The binder covers a largely aromatic and aliphatic surface of a nuclear transport factor 2 family protein from an unclassified Colwellia. Most of this surface is formed by strands, with loops at its edges. The binder is a nanobody, numbered here sequentially rather than by an antibody scheme.

Target sequence: MAIYTPNAHVMSGDKKITSDNLAIKKYWTPNKESQWQLISYTVISEELIIEGNMASDIGYYTGDSQYQEGRKREFNGAYVIVWRKIDGVWLIHLDMWNSSK

Starting nanobody: QVQLVESGGGLVQPGGSLRLSCAASGFLDGAFAMAWFRQAPGKEREGVSWLLTRLDSPTYVDSVKDRFTISRHNANNTVYLQMNMLKPEDTAIYYCAAFYIGGGAVYPGGLVYWGQGTQVTVSS

This is the structural model for those sequences.
């Protein structure tokens, strides 16, 4: 998976830093609860700083999902992404988020 | 709602070209990456090309570098994959994917939304 650096880190707010490529892939794989549909998703950038081969990207996300045609659930949170430029290509090196319940 | 619909696949001779499109509604402002994946018969789905939308940074796997070009058109929320100099080993179902940040959706961790795929067949 080439969207992340070879030694990338994912922090999902459960007190763990996930650096194993298979475990990172799991975070991008839909779970079996596929009855929820994404209705909207918006990113509100707070700050993007680019310094050489590294970038600091922070902001918020918000969206709505719907169970079939009935229940709606609003979700939101904050994110931090650290990018690294390797061989002329920007890749995600650190990907962290916190949900606001 | 977010929908990804691929189009532009088909049957083409070796050396030919195809342009795949991935039309998306309501998501390009929020996705961190748009990507093309492919799955050949009997093989695992593999990444082909991806575009990091925040930094407008395209990437390609070595087997398609210099033959394929990923691009997007923000006005119509469409991502393209221009495929040139096609080879029989490029035969696969091609999928568009959108990558979102946030563990608050129905998919804890990152959110990946896939299209249904479009068949590309390179055969003489």
């Amino acid at each position: 998976m080439a969207i992340y650096t070879p030694n990338a880190h994912v922090m999902s707010g459960d007190k763990k830093i996930t650096s194993d490529n298979l475990a990172i892939k799991k975070y991008w794989t839909p779970n079996k609860e596929s009855q929820w549909q994404l209705i909207s998703y918006t990113v509100i950038s707070e700050e993007l700083i680019i310094e050489g081969n590294m970038a600091s990207d922070i902001g918020y996300y918000t969206g709505d999902s719907q169970y079939q045609e009935g229940r709606k659930r609003e979700f939101n949170g904050a994110y931090v992404i650290v990018w690294r430029k390797i061989d002329g290509v920007w890749l995600i090196h650190l990907d962290m988020w916190n949900s606001s319940k | 709602q977010v929908q990804l619909v691929e189009s532009g696949g088909g049957l083409v001779q070796p050396g030919g070209s195809l342009r795949l499109s991935c039309a998306a509604s309501g998501f390009l402002d929020g996705a961190f990456a748009m990507a093309w994946f492919r799955q050949a018969p009997g093989k695992e789905r593999e990444g082909v090309s991806w575009l990091l939308t925040r930094l407008d940074s395209p990437t390609y796997v070595d087997s398609v570098k210099d033959r394929f070009t990923i691009s997007r058109h923000n006005a119509n929320n469409t991502v393209y994959l221009q495929m040139n100099m096609l080879k029989p080993e490029d035969t696969a179902i091609y999928y568009c994917a959108a990558f979102y940040i946030g563990g608050g959706a129905v998919y804890p961790g990152g959110l990946v939304y896939w299209g249904q795929g479009t068949q590309v067949t390179v055969s003489s």

At the outset, CDR2 lies against target Trp83 and Trp90, with its Arg54 forming a salt bridge to target Asp57. CDR3 stretches across target Trp36, Leu38, Tyr41 and Tyr79, while framework Val2 pairs backbone to backbone with target Leu38. All structures and outcomes here are computed, and none has been confirmed by experiment.

## Trial 1: Leu52Ile

In the Leu52Ile variant, predicted recognition of the target is about equal to that of the starting design, which remains the current lead. This CDR2 side chain keeps its contact with target Trp83 but leaves target Trp90. Moving the branch point of a hydrophobic residue appears tolerable here.

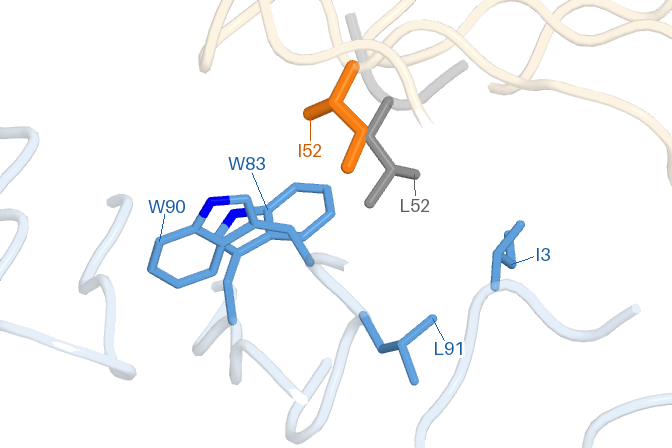
Leu52Ile beside target Ile3, Trp83, Trp90 and Leu91, with the old side chain gray, the new one orange and target residues blue. Dashes in these pictures mark polar contacts in a single prediction; some don't hold up in repeat predictions, and the text doesn't count them.

## Trial 2: Phe99Tyr

Phe99Tyr, in CDR3, improves predicted affinity and is carried forward. Phenylalanine has no persistent contact with the target, whereas tyrosine rests against target Trp28. Nearby Ile101 also gains target Trp97. The added hydroxyl may help settle the ring, and the loop with it, against these tryptophans.

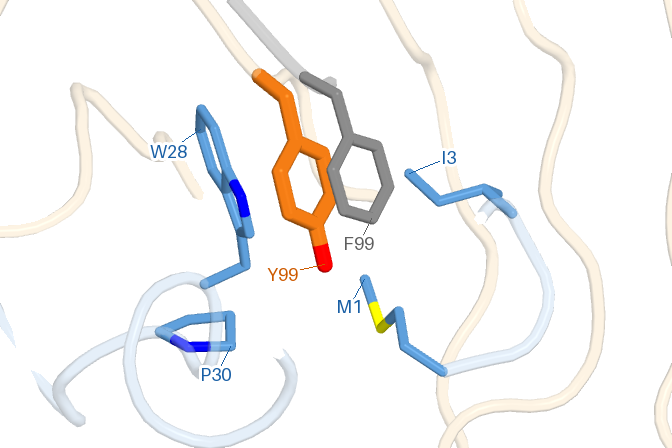
Phe99Tyr with target Met1, Ile3, Trp28 and Pro30.

## Trial 3: Arg54Met + Gly110Asn

With Arg54Met + Gly110Asn, the binder is expected to grip about as tightly as the current lead, and neither substitution is kept. In CDR2, methionine gives up arginine's salt bridge to target Asp57 and hydrogen bond to target Ser45. In CDR3, Asn110 makes backbone hydrogen bonds with target Tyr27 and Thr29, where glycine only grazed target Trp28. A gain may be offsetting a loss.

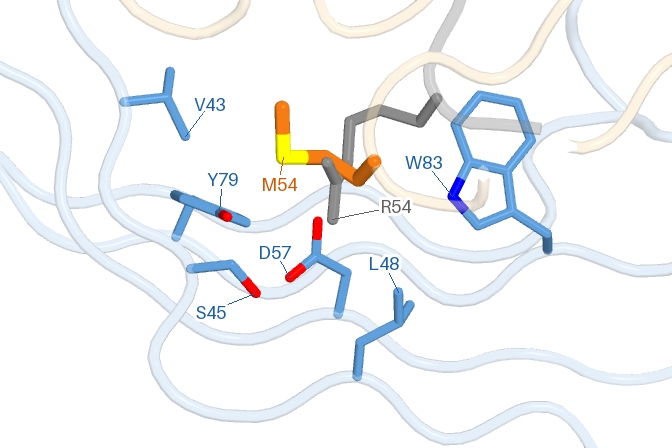
Arg54Met with target Ser45, Asp57, Tyr79 and Trp83.

## Trial 4: Leu55Phe

The Leu55Phe variant is predicted to recognize the target better and becomes the current lead. Both residues at this CDR2 position touch target Trp83 and Trp90, but phenylalanine exchanges target Leu48 for Ile50 and Ala55. The larger ring probably covers this hydrophobic patch more fully.

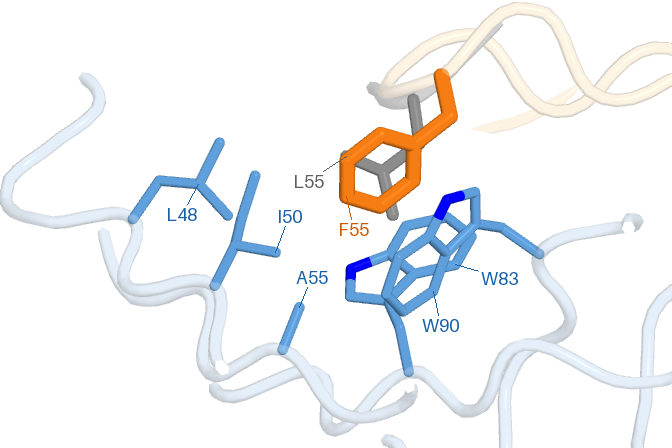
Leu55Phe among target Leu48, Ile50, Ala55, Trp83 and Trp90.

## Trial 5: Thr59Glu

Thr59Glu lowers predicted affinity sharply. In the current lead, Thr59 of CDR2 sits against target Ala2 and hydrogen bonds to its backbone. Glutamate instead touches target Val89, while Trp50 and Leu52 lose target Ile3. The short hydroxyl side chain seems to help secure the target's N-terminus.

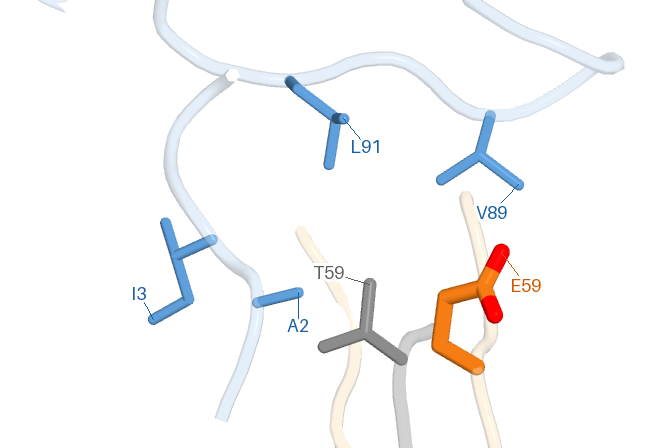
Thr59Glu near target Ala2, Ile3, Val89 and Leu91.

## Trial 6: Leu52Asp

Once Leu52Asp is made, the modelled grip is looser than the current lead's. Leucine now nestles among target Ile3, Trp83, Leu91 and Ile92. Aspartate holds none of them, and the binder shifts. A carboxylate is costly to strip of water, which likely makes it a poor match for this nonpolar site.

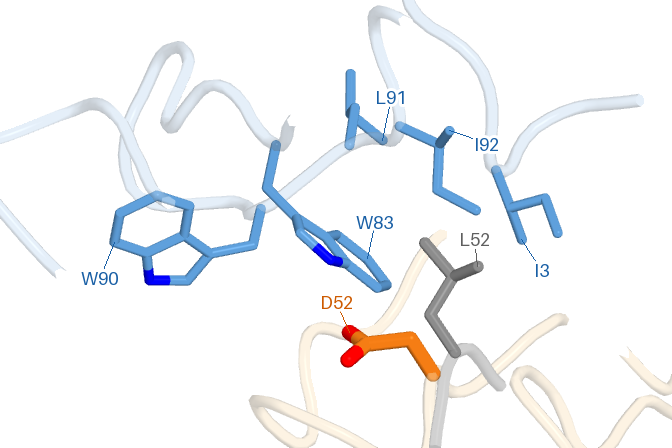
Leu52Asp with target Ile3, Trp83, Leu91 and Ile92.

## Trial 7: Tyr100Phe + Val106Pro

In the Tyr100Phe + Val106Pro variant, predicted recognition is poorer than in the current lead. Both positions lie in CDR3. Phe100 keeps target Tyr41 but loses Leu38, while Pro106 adds target Ser65, Arg73 and Phe75 to valine's contact with Trp36. Elsewhere, Trp50 leaves target Ala2 and Ile3. This trial alone cannot assign the decline to either substitution.

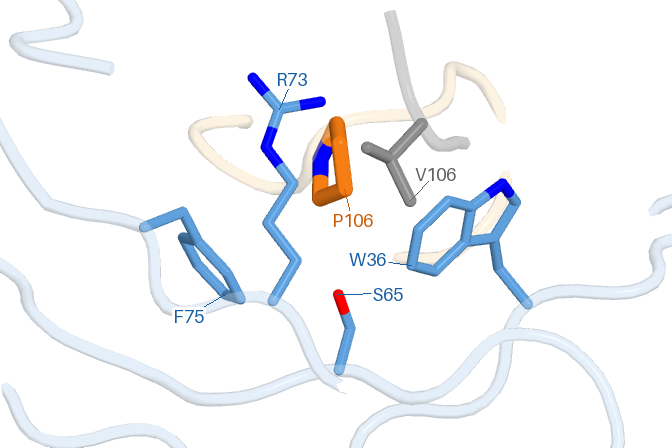
Val106Pro with target Trp36, Ser65, Arg73 and Phe75.

## Trial 8: Gly109Gln + Leu111Pro

For Gly109Gln + Leu111Pro, both in CDR3, computed affinity falls. Gln109 pairs with the backbone of target Tyr27, which glycine only brushed. Position 111 moves from target Phe75 to Leu38, and Val2 loses its hold on that leucine. The loss at Val2 may outweigh the new bond.

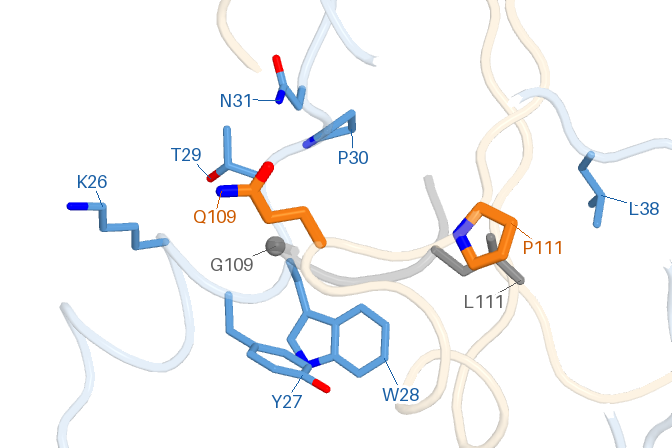
Gly109Gln + Leu111Pro with target Tyr27, Trp28, Thr29 and Leu38.

## Trial 9: Phe27Trp + Tyr100Arg

With Phe27Trp + Tyr100Arg, the binder is predicted to hold the target more loosely. Phe27 of CDR1 lies along target Leu38 through Tyr41, but tryptophan finds no lasting contact. Arg100 retains target Tyr41 and trades Leu38 for Phe75. Added bulk, added charge or both could be responsible.

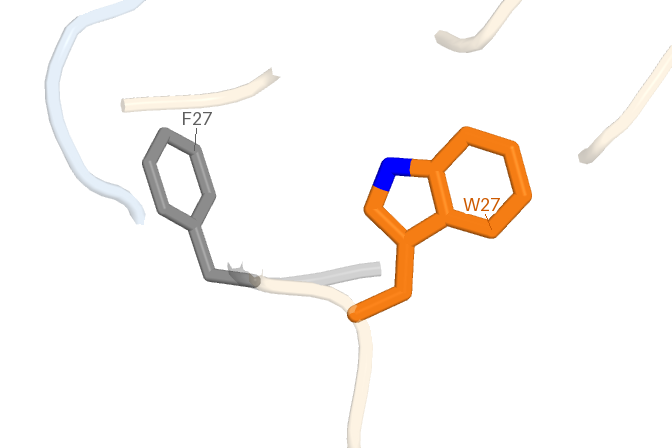
Phe27Trp, with the old binder overlaid on the new pose and no target residue near enough to draw.

## Trial 10: Val106Pro

With Val106Pro alone, predicted recognition is poorer than in the current lead. Proline keeps target Trp36 and adds Arg73 and Phe75, yet Trp50 and Leu52 lose target Ile3. Its rigid ring may reshape CDR3 at a cost elsewhere. This substitution could by itself account for the decline in trial 7.

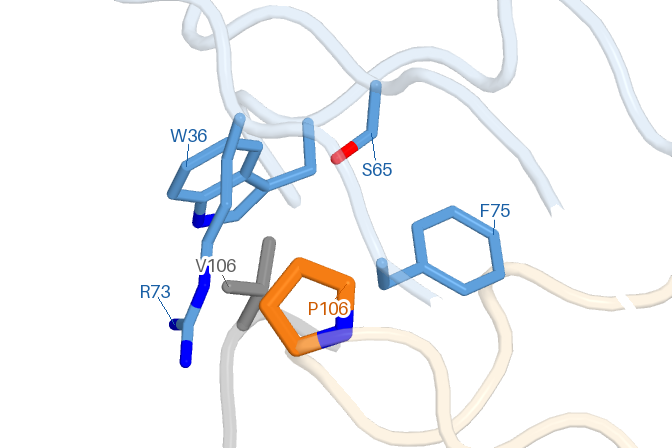
Val106Pro beside target Trp36, Ser65, Arg73 and Phe75.

## Trial 11: Tyr99Val

Tyr99Val reduces predicted affinity. In the current lead, tyrosine touches both target Met1 and Trp28. Valine holds neither, probably because it is too short, and Phe32 of CDR1 also loses target Trp28.

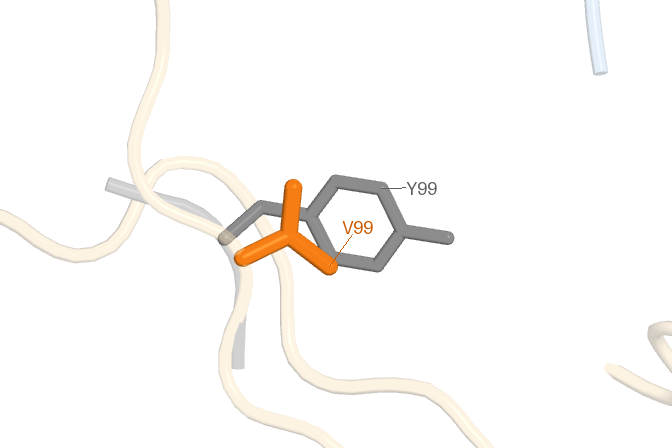
Tyr99Val, with the old binder superimposed on the new pose and no target residue close enough to show.

## Trial 12: Tyr99Thr

Once Tyr99Thr is made, the expected grip is far looser than the current lead's. Threonine also loses target Met1 and Trp28, the binder shifts, and Val2 and Phe27 leave target Leu38. A hydroxyl without the ring's reach appears insufficient.

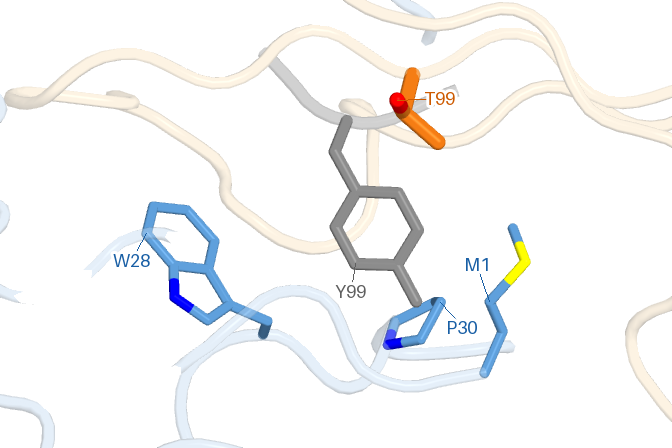
Tyr99Thr with target Met1, Trp28 and Pro30.

## Trial 13: Tyr99Arg

The Tyr99Arg variant is predicted to recognize the target less well. Arginine reaches target Trp28 but not Met1, and the binder again moves, breaking the pairing of Val2 with target Leu38. Taken together, the variants suggest that this position benefits from tyrosine's ring and hydroxyl in combination.

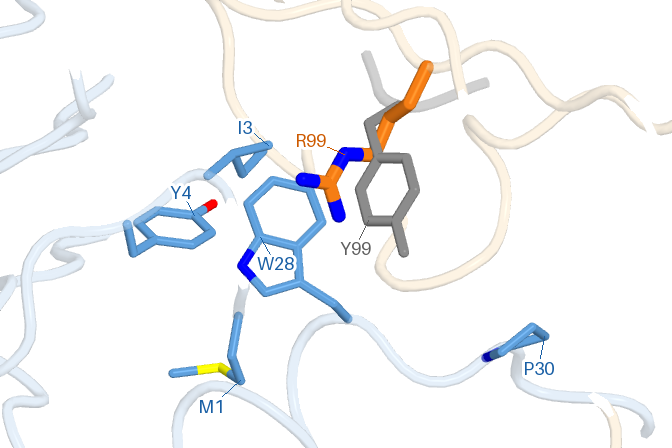
Tyr99Arg with target Met1, Ile3, Tyr4, Trp28 and Pro30.

## Trial 14: Arg54Leu

Arg54Leu causes a large drop in computed affinity. Leucine keeps target Trp83 but forfeits the bonds to Ser45 and Asp57, and the binder is displaced. The polar contacts probably help position CDR2. Their loss is tolerated in trial 3, perhaps because methionine is longer and more flexible, or because Asn110 compensates.

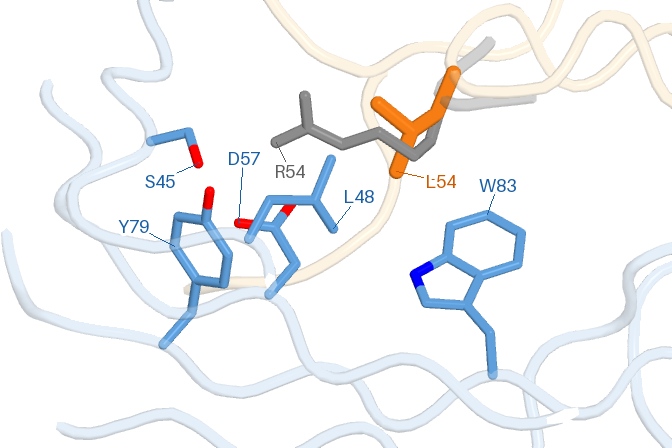
Arg54Leu with target Ser45, Leu48, Asp57, Tyr79 and Trp83.

## Trial 15: Ile101Pro

With Ile101Pro, the modelled grip loosens relative to the current lead. This CDR3 residue keeps its backbone hydrogen bond to target Tyr41 and its contact with Tyr79. However, proline leaves target Tyr61, Ile81 and Trp97 for Tyr41 and Val43, and the pose changes. Isoleucine likely fills this hydrophobic site better.

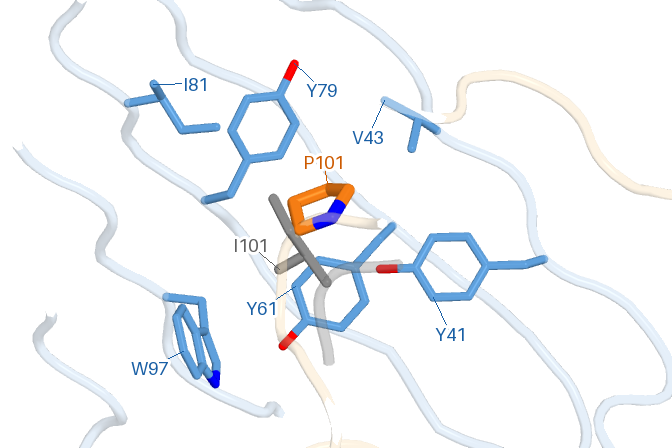
Ile101Pro among target Tyr41, Val43, Tyr61, Tyr79, Ile81 and Trp97.

## Trial 16: Leu111Phe

In the Leu111Phe variant, predicted recognition is poorer. Like proline in trial 8, phenylalanine leaves target Phe75 for Leu38, and Val2 loses its packing and backbone pairing there. Leucine's shape may be what lets both contacts coexist.

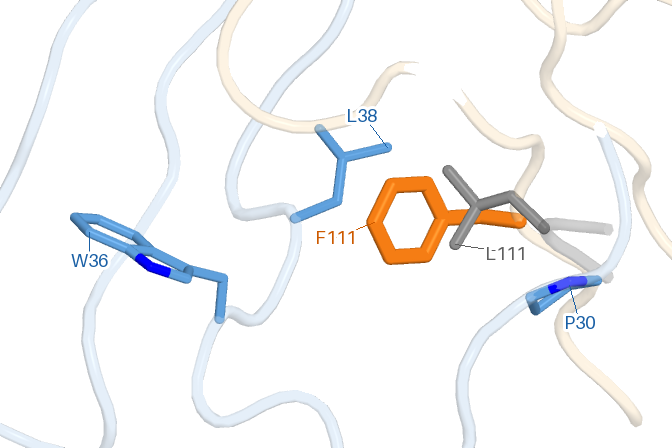
Leu111Phe near target Pro30, Trp36 and Leu38, with the old binder overlaid on the new pose.

## Trial 17: Leu52Ile + Val106Pro

Leu52Ile + Val106Pro lowers predicted affinity. Ile52 keeps target Trp83 but loses Ile3, Leu91 and Ile92, while Pro106, like valine, touches only target Trp36. Since the proline is unfavorable alone, the isoleucine's share of the decline is uncertain.

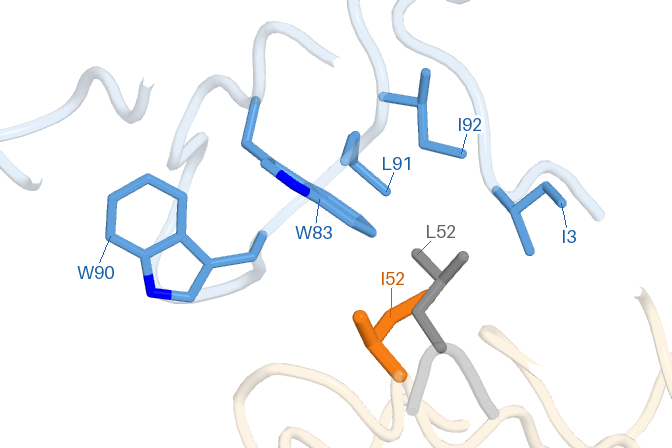
Leu52Ile with target Ile3, Trp83, Trp90, Leu91 and Ile92.

## Trial 18: Gly30Asn + Tyr100Phe

With Gly30Asn + Tyr100Phe, the binder is expected to grip more tightly, and both substitutions enter the current lead. Gly30 of CDR1 only skims the target. Asparagine hydrogen bonds to the backbone of target Tyr41 and Val43 and rests against Tyr41 and Thr42. Phe100 preserves tyrosine's contacts with target Leu38 and Tyr41. An amide is well suited to an exposed strand backbone, making Asn30 a plausible source of the gain, but neither substitution is tested alone.

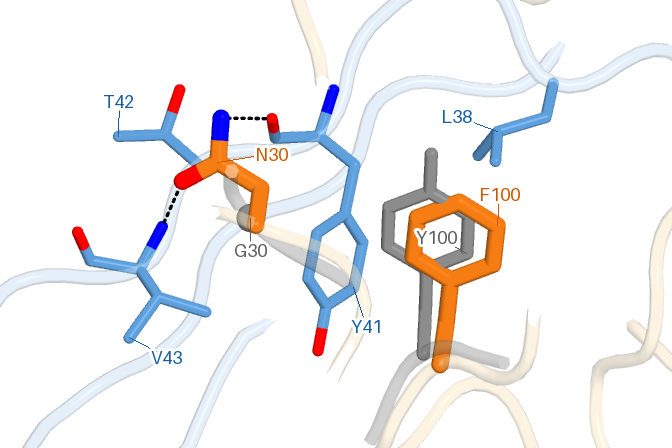
Gly30Asn + Tyr100Phe with target Leu38, Tyr41, Thr42 and Val43.

## Trial 19: Thr59Gly

In the Thr59Gly variant, predicted recognition is far poorer than in the current lead. Glycine loses both the hydrogen bond and the packing with target Ala2, and Tyr99 leaves target Trp28. Glutamate fares similarly, suggesting that the loss of threonine's contacts matters more than the size or charge of its replacement.

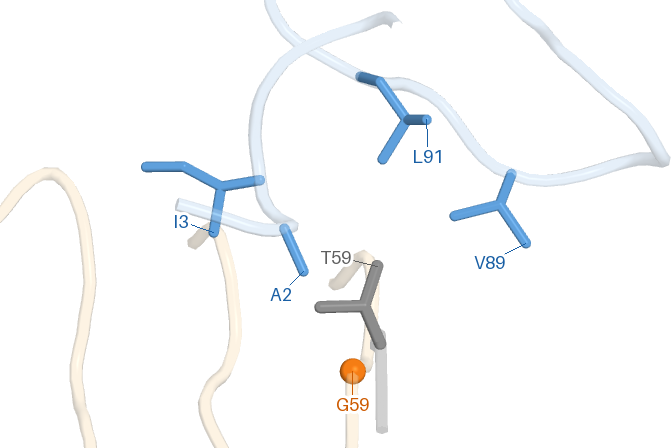
Thr59Gly near target Ala2, Ile3, Val89 and Leu91.

## What the predictions favor

The best design is that of trial 18, carrying Gly30Asn + Leu55Phe + Phe99Tyr + Tyr100Phe. It is predicted to bind far better than the starting nanobody, although its modelled interface is only moderately certain.

Final nanobody: QVQLVESGGGLVQPGGSLRLSCAASGFLDNAFAMAWFRQAPGKEREGVSWLLTRFDSPTYVDSVKDRFTISRHNANNTVYLQMNMLKPEDTAIYYCAAYFIGGGAVYPGGLVYWGQGTQVTVSS

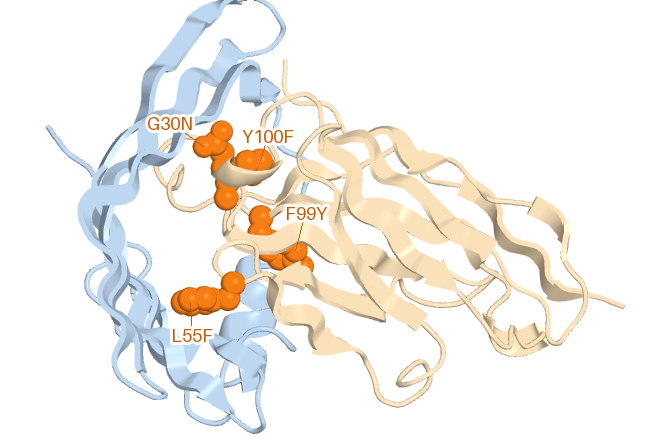
The final complex, with the target pale blue, the binder pale orange and the side chains that differ from the start as orange spheres.

The predictions favor hydrophobic side chains fitted to the target's aromatic patches. These are phenylalanine at binder position 55 against target Trp83 and Trp90, leucine at 52 beside target Ile3 and Trp83, and isoleucine at 101 among target Tyr61, Tyr79 and Trp97. Position 99 does best with tyrosine against target Met1 and Trp28.

They also favor well-placed polar groups: Arg54 at target Ser45 and Asp57, and Thr59 at the backbone of target Ala2. Asn30 along target Tyr41 to Val43 is supported in combination with Phe100.

The models disfavor aspartate at 52, leucine at 54, glutamate or glycine at 59, short or charged residues at 99, proline at 101 or 106, and phenylalanine at 111. Many weaker variants also lose the pairing of Val2 with target Leu38, so a new local contact is best sought without disturbing those already in place.